# Fitting a minibinder to an HU family protein

A phenylalanine at the end of a helix, the second of an adjacent pair, marks the middle of this site on an HU family DNA-binding protein. To one side lies a helical face of leucines and valines, and to the other a patch built around a tyrosine and several arginines.

Target sequence: MHEELVDHLTRSTPLSRGEALRVVQDVLAFFDETTQDFVRRRHRELQAQGLTNTTIFGRIEADLRYRAVAPPELTLRQLRRMVYG

Starting minibinder, 94 residues: SSDKLGKLKKRVLGDSSDLKNVQQKVRGYNGKKQYELIIETIKFIAEILKNPDESEEKIEKKIKKFVKKLEKKVDKIEEEIEKEAEKEEKKKKQ

The predicted pose of the binder on its target:
């Protein structure tokens, strides 16, 4: 919940509430990638390692189960679509 | 204060930040482990902002120490994730 973090910041720093909210949002965005951006980045990383697309998408599917914001159930067809269009 | 905040955000959260390696690993974690590191980062930013008169050199030292702290936590988290994955795989076979 963002409200508790924003309240903490405004009580403990000279930030206004708007500035505190922006800090919380910026940190969340720094560590949280959209599902599409994550899939594209991970595909590039694994491809650079020389892995085949079949292996790559299998690993991405497994990785998504452990992400905070990933949709719970993406298929291999959906993953290919995020990378290639 | 907005100049100092902007400068700090760029050093901690920017494209060239010392936390970039940690960022890539954390983005792959589950929500609980990821949220803990997010909270630690917010608390670090708050701590720096409490002391507006600190020198840039001292702030830079604190940033480097914080980066190392997070790297160690990430190493521990990765060990825990591997242990959990091994247990789950073993349960599936039994």
């Amino acid at each position: 919940m963002h409200e508790e973090l924003v309240d903490h910041l405004t009580r403990s720093t000279p930030l206004s509430r708007g500035e505190a909210l922006r800090v919380v949002q910026d940190v969340l965005a720094f560590f949280d990638e959209t599902t599409q951006d994550f899939v594209r980045r991970r595909h590039r990383e694994l491809q650079a390692q020389g892995l085949t697309n079949t292996t790559i998408f299998g690993r991405i599917e497994a990785d998504l189960r452990y992400r905070a914001v990933a949709p719970p159930e993406l298929t291999l067809r959906q993953l290919r679509r995020m990378v290639y269009g | 204060s907005s100049d100092k905040l902007g400068k700090l955000k760029k050093r901690v959260l920017g494209d060239s930040s010392d936390l970039k390696n940690v960022q890539q690993k954390v983005r792959g974690y589950n929500g609980k482990k990821q949220y803990e590191l997010i909270i630690e980062t917010i608390k670090f930013i708050a701590e720096i902002l409490k002391n507006p008169d600190e020198s840039e050199e001292k702030i830079e030292k604190k940033i480097k120490k914080f980066v190392k702290k997070l790297e160690k936590k990430v190493d521990k988290i990765e060990e825990e994730i591997e242990k959990e994955a091994e247990k789950e795989e073993k349960k599936k076979k039994q």

All structures and effects on binding here were computed, not measured.

In the starting model, the binder surrounded that phenylalanine, target F31, with V26, R27, I38 and T41. Its first helix lay along target V23 and D26, its second covered F30, and its third crossed the leucine and valine face. Each round tested substitutions against the parent, the best design up to that point.

## Round 1: L19Y and Y35D

Next to the parent, the L19Y/Y35D variant was predicted to bind worse. Binder L19 had rested on target F30, and Y35 on target L5. The variant gave no reliable complex, so its contacts are unknown, though a charged aspartate would plausibly make a poor partner for leucine.

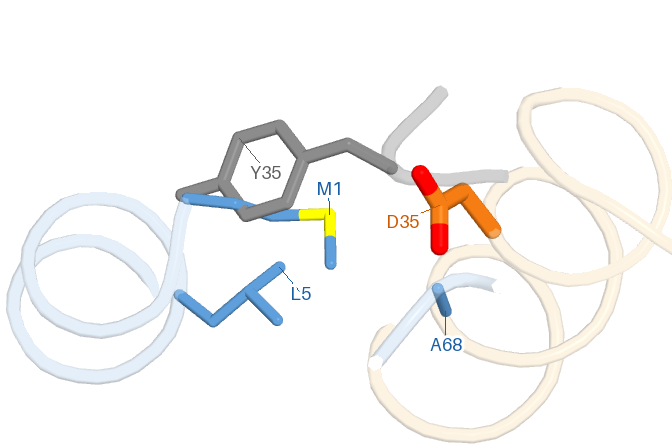
Y35D near target M1, L5 and A68, with the old side chain in gray, the new one in orange and target residues in blue. The close-ups each come from a single predicted structure, whose polar contacts are dashed; the text follows the consensus of the predictions, so the two can differ.

## Round 2: S17M and Q23I

After S17M and Q23I, the binder was expected to hold more loosely. S17 had only grazed target F30, whereas Q23 had lain against it and hydrogen-bonded to its backbone. Isoleucine's side chain cannot make that bond, a possible cost, but the variant could not be placed with confidence.

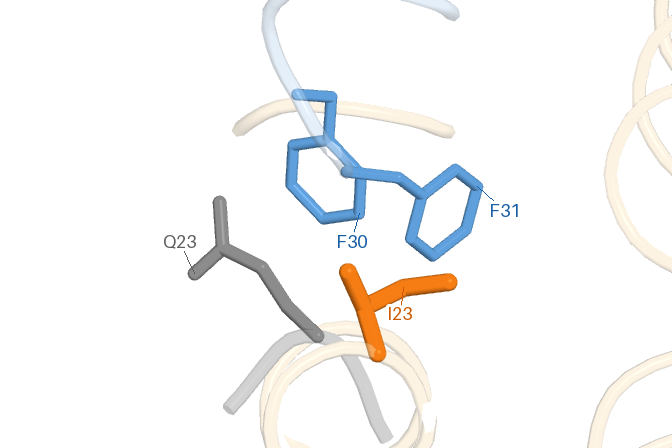
Q23I beside target F30 and F31, with the variant overlaid on the parent's pose.

## Round 3: L13Q, L19Y and Y35E

Given L13Q, L19Y and Y35E, modelled binding dropped. Binder L13 had covered target D26, V27 and F30, L19 had met F30, and Y35 had met target L5. No dependable pose emerged, but each substitution added polarity at a largely greasy contact, which may explain the loss.

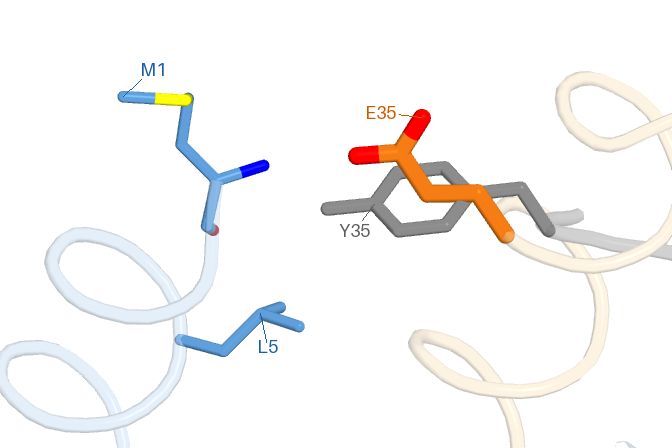
Y35E near target M1 and L5, overlaid on the parent's pose.

## Round 4: Q23Y and I42A

After Q23Y and I42A, predicted affinity was lower. Binder I42 had nestled among target L9, V24 and V27, a space alanine is probably too small to fill. Tyrosine also replaced the glutamine bonded to target F30. The variant's placement was uncertain, and the starting design remained the parent.

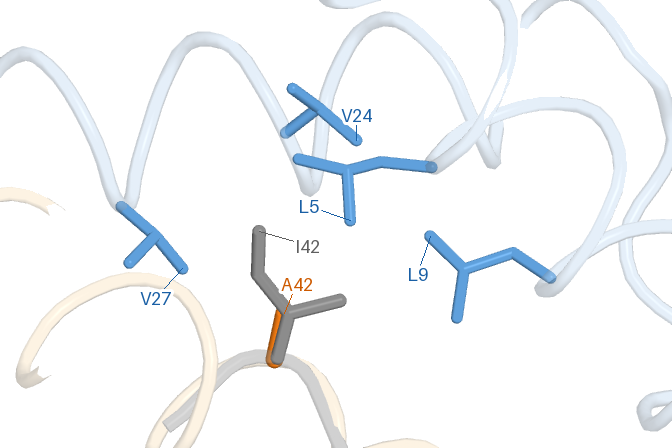
I42A among target L5, L9, V24 and V27, overlaid on the parent's pose.

## Round 5: K9L and L37F

Calculations indicated that K9L with L37F favored complex formation. Binder position 9 traded a salt bridge to target D26 for contact with R22 and V23. F37 settled against target F31, which leucine had only brushed, and binder L5 picked up target E19. The added nonpolar contact apparently outweighed the lost charge pair. Both substitutions were kept.

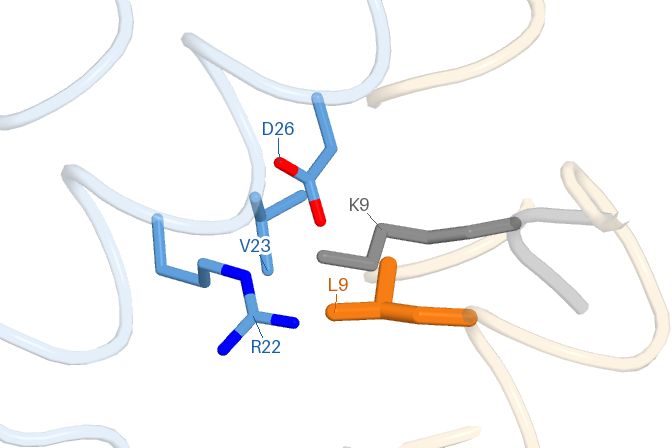
K9L beside target R22, V23 and D26.

## Round 6: G31E and A85L

The predicted effect of G31E and A85L on binding was an improvement. Their own contacts hardly explain it: E31 skimmed target R67 and V69, and L85 just reached target A62. The benefit may have been indirect, since binder Y29 now lay on target Y66 and the backbone of Q24 bonded to target R41. This variant became the parent.

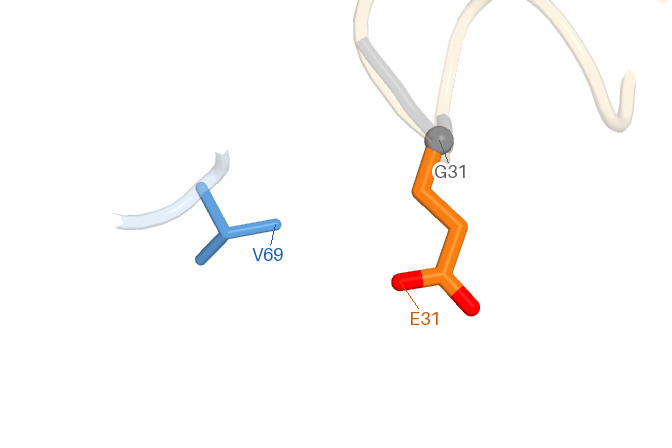
G31E near target V69, with the old binder overlaid on the new pose.

## Round 7: Q24H, I45Y and I81W

Compared with the parent, the Q24H/I45Y/I81W variant was predicted to bind worse. Y45 extended from target V23 to V27, and W81 stayed on target Y66. However, H24 lost the glutamine's contact and backbone hydrogen bond with target R41, and binder K50 left target S12. Those losses may have outweighed anything the larger rings offered.

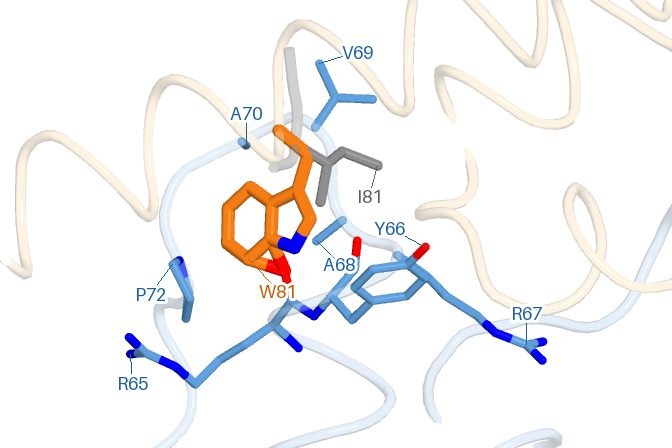
I81W beside target Y66, V69 and their neighbors, with the old binder overlaid on the new pose.

## Round 8: L19F and Q24P

After L19F and Q24P, the model pointed to looser binding. F19 still touched target F30, but P24 let go of target R41, and binder Y29 came off target Y66. Proline lacks a backbone amide hydrogen and may have distorted the binder's second helix.

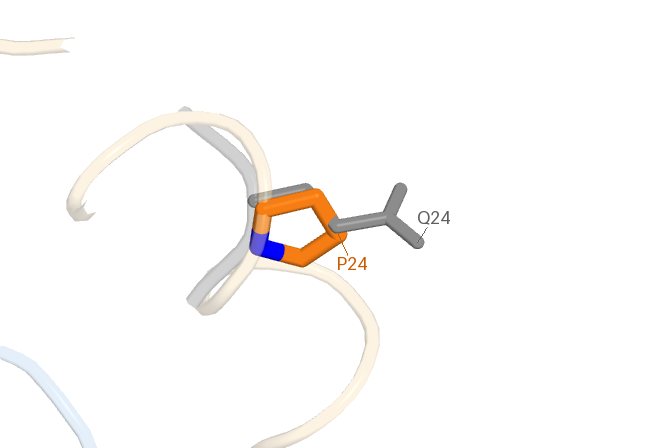
Q24P, with the old binder overlaid on the new pose and no target residue close enough to draw.

## Round 9: N30I and K50S

With N30I and K50S, computed binding fell sharply. The shorter S50 gave up target S12, while loop position 30 made only glancing contact before and after. Binder Y29 and I81 both lost target Y66, and Q24 lost its bond to target R41. Asparagine suits turns that isoleucine adopts poorly, so the loop may have changed shape.

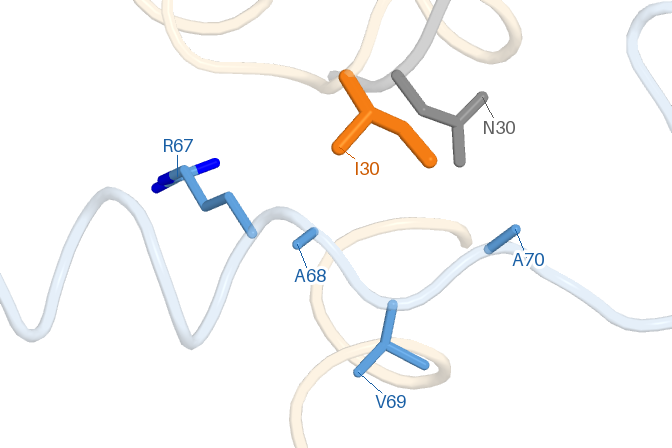
N30I near target R67, A68, V69 and A70, with the old binder overlaid on the new pose.

## Round 10: Q34L, I38L and I42A

After Q34L, I38L and I42A, predicted affinity was much lower. The binder shifted: L34 met target L28 and F31, while L38 moved off them toward target L5, V23 and V24. A42 kept target L9 but lost V24 and V27. The new hydrophobic contacts seemingly could not replace the third helix's original fit.

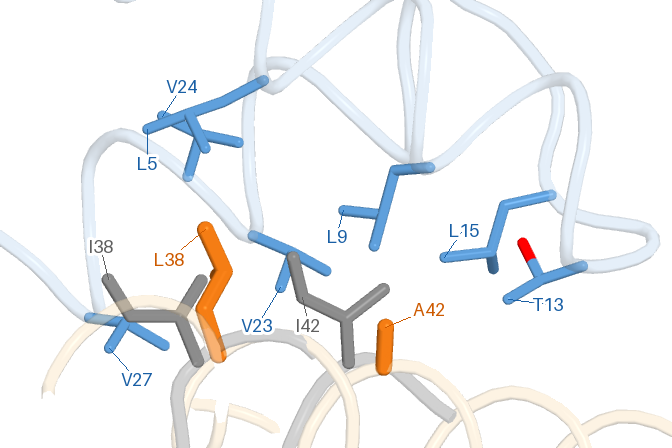
I38L and I42A among target L5, L9, V23, V24 and V27, with the old binder overlaid on the new pose.

## Round 11: Y29V and Q34I

Calculations indicated that Y29V with Q34I strongly disfavored the complex. Valine lost the ring's contact with target Y66, and I34 remained marginal beside target F31. Binder R27 also lost target F31, D32 and its backbone bond to R67. An aromatic residue at 29 may help anchor this whole stretch.

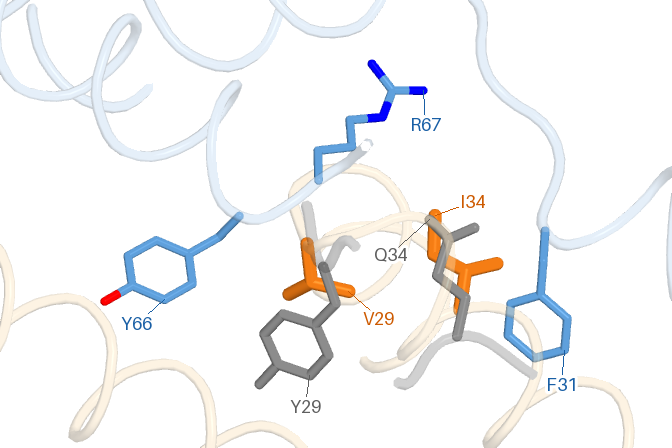
Y29V and Q34I near target F31, Y66 and R67.

## Round 12: L19M, G28F and I38V

Judged against the parent, L19M, G28F and I38V improved predicted binding. Where glycine had offered almost nothing, F28 pressed against target F38, R42, D63 and Y66. M19 spanned target F30 and F31, and V38 retained target V27, L28 and F31. Binder Y29 gained a backbone bond to target R67, although Q24 lost its bond to R41.

Filling the space beside the target's aromatic rings is the most appealing explanation, but G28F was not tested alone. All three substitutions were carried forward.

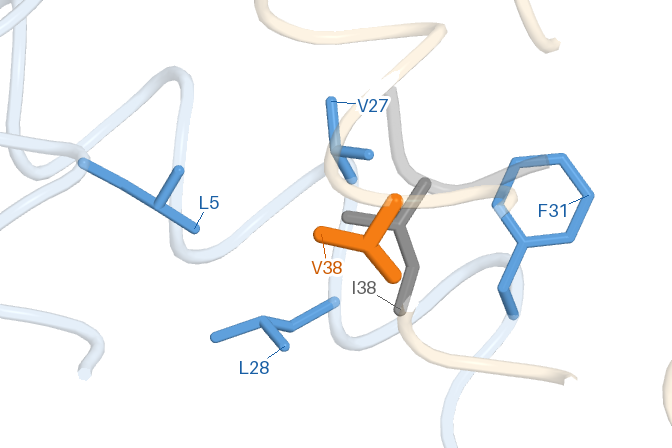
I38V among target L5, V27, L28 and F31.

## Round 13: Y29F and Y35R

The Y29F/Y35R variant was predicted to bind about as well as the parent. F29 preserved the contact with target Y66 and the backbone bond to R67, suggesting that the hydroxyl was dispensable. R35 kept target M1 but lost H2, L5 and L28, with surprisingly little consequence. The parent stayed unchanged.

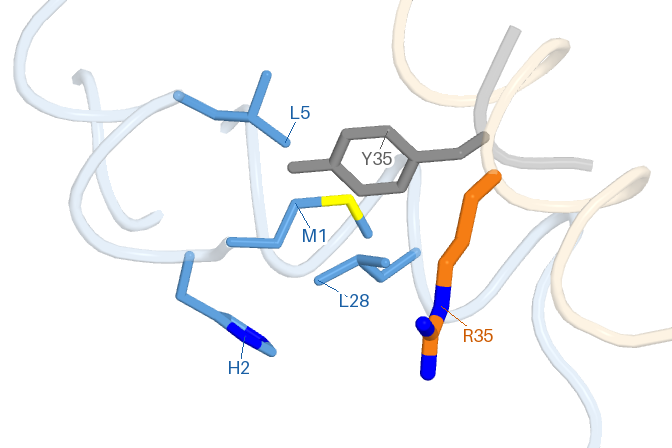
Y35R near target M1, H2, L5 and L28.

## Round 14: E31I and Q34R

After E31I and Q34R, a looser hold was predicted. In the current parent, E31 and Q34 hydrogen-bonded to the backbone of target T35 and E33, respectively. I31 made no lasting contact, while R34 paired with target D32. That salt bridge apparently did not repay the lost bonds, or binder Y29's departure from target Y66.

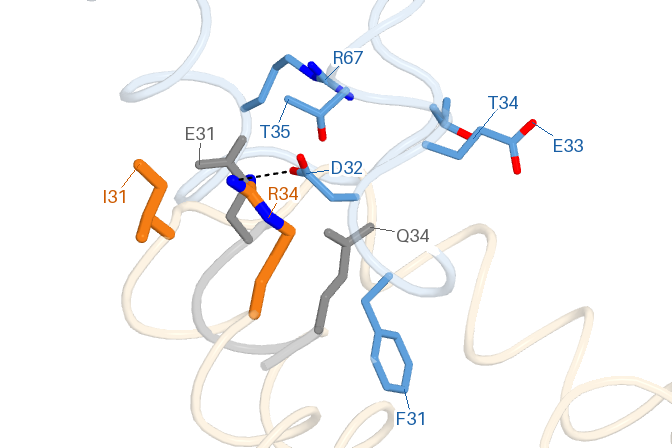
E31I and Q34R beside target F31 through T35 and R67.

## Round 15: I42L and E88K

Given I42L and E88K, modelled binding stayed roughly level. Leucine kept target L5, V23, V24 and V27, losing only L9. K88 gave up a salt bridge to target R65, but binder K92 also no longer sat near that arginine, so reduced repulsion may have compensated. Neither substitution was kept.

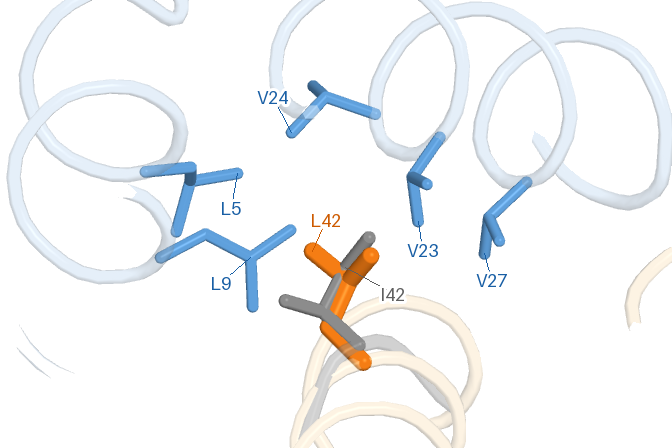
I42L among target L5, L9, V23, V24 and V27.

## Round 16: Y29F and I45F

After Y29F and I45F, predicted affinity was higher. F29 again preserved the interactions with target Y66 and R67, while F45 covered target V27 as well as V23. That extra nonpolar coverage is the likelier cause. Tyrosine had reached the same valines in round 7, but carried a hydroxyl and came with different substitutions. Both phenylalanines joined the parent.

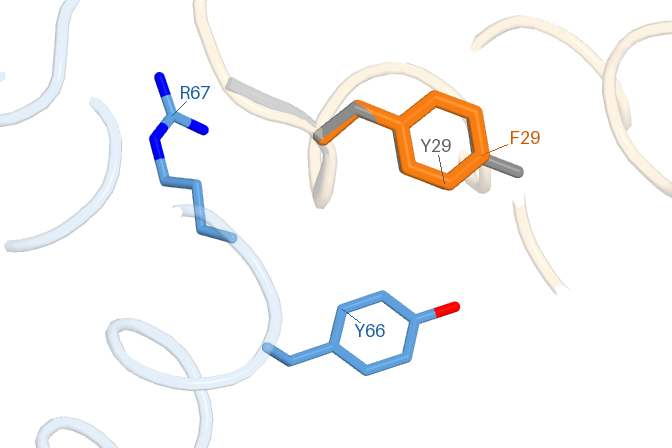
Y29F beside target Y66 and R67.

## Round 17: T41M and P52I

By calculation, T41M with P52I strongly disfavored complex formation. T41 had sat against target V27, while P52 lay in a loop without steady target contact. No trustworthy pose was available to explain the result. Methionine may have crowded the interface, or losing proline may have unsettled the loop.

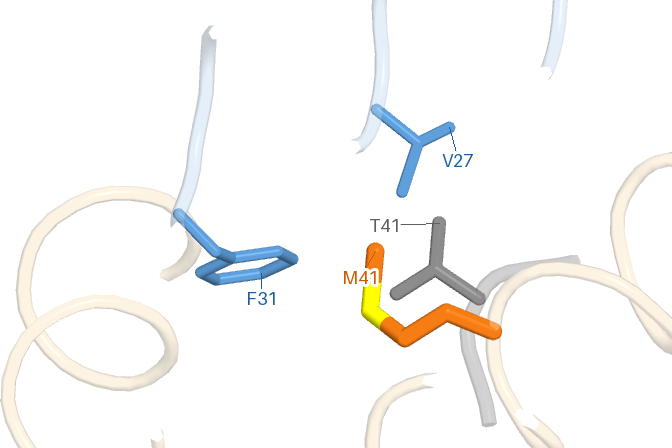
T41M near target V27 and F31, overlaid on the parent's pose.

## Round 18: D3W and I42V

The predicted effect of D3W and I42V on binding was about neutral. W3 surrendered a salt bridge to target R22 and found no new partner. V42 lost target V23 but still met L5, L9, V24 and V27, which was apparently enough. The parent was retained.

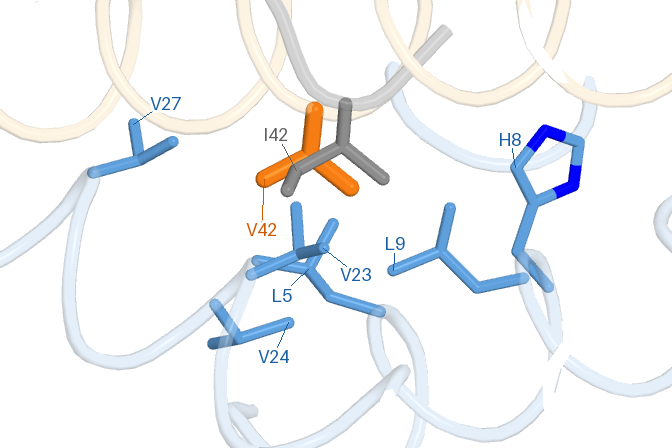
I42V among target L5, H8, L9, V23, V24 and V27.

## Round 19: Q23S and I42T

Next to the parent, the Q23S/I42T variant was predicted to bind far worse. S23 touched target F30 and F31 but lost the hydrogen bond to F30's backbone. T42 withdrew from target V23, V24 and V27, and binder F28 and F29 both left target Y66. Threonine is about the size of the tolerated valine, so its polarity is a suspect, as is the missing bond at 23.

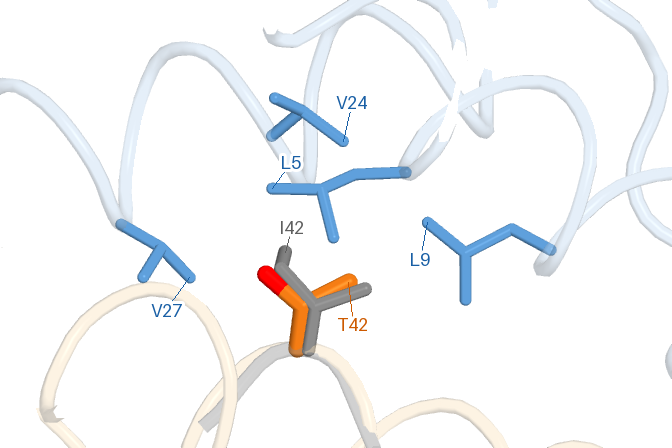
I42T among target L5, L9, V24 and V27, with the old binder overlaid on the new pose.

## The final design

The best design came from round 16 and was predicted to bind far better than the start. It carried K9L, L19M, G28F, Y29F, G31E, L37F, I38V, I45F and A85L.

Final sequence: SSDKLGKLLKRVLGDSSDMKNVQQKVRFFNEKKQYEFVIETIKFFAEILKNPDESEEKIEKKIKKFVKKLEKKVDKIEEEIEKELEKEEKKKKQ

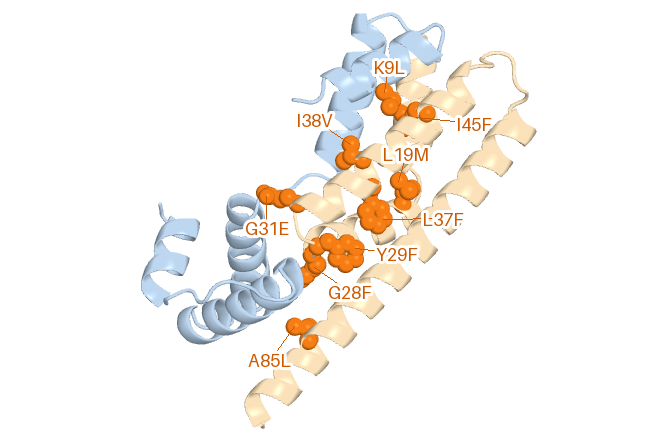
The final complex, with the target in pale blue, the binder in pale orange and side chains that differ from the start as orange spheres.

## What this target wants

Because substitutions came in groups, preferences at single positions are inferences. Above all, the predictions favor broad nonpolar coverage of the target's helical face. Binder L5, L9, L13, V38 and F45 covered the area around target V23 and V27, while M19 met target F30 and F37 met F31. Binder position 42 appears to need an aliphatic side chain: isoleucine, leucine and valine all served, whereas variants with alanine or threonine fared worse.

At the second patch, the predictions favor aromatic rings at binder 28 and 29 around target Y66, supported by I81 and L85. Between the patches, they favor polar side chains that can bond to the target's backbone, namely binder Q23, N30, E31 and Q34. Salt bridges seemed more expendable.

The changes to avoid are those that remove these backbone bonds, shrink the ring at binder 29, or put proline into the second helix. Acidic residues at binder 35, tyrosine at 19 and extra bulk at 41 also appeared only in variants with weaker predicted binding.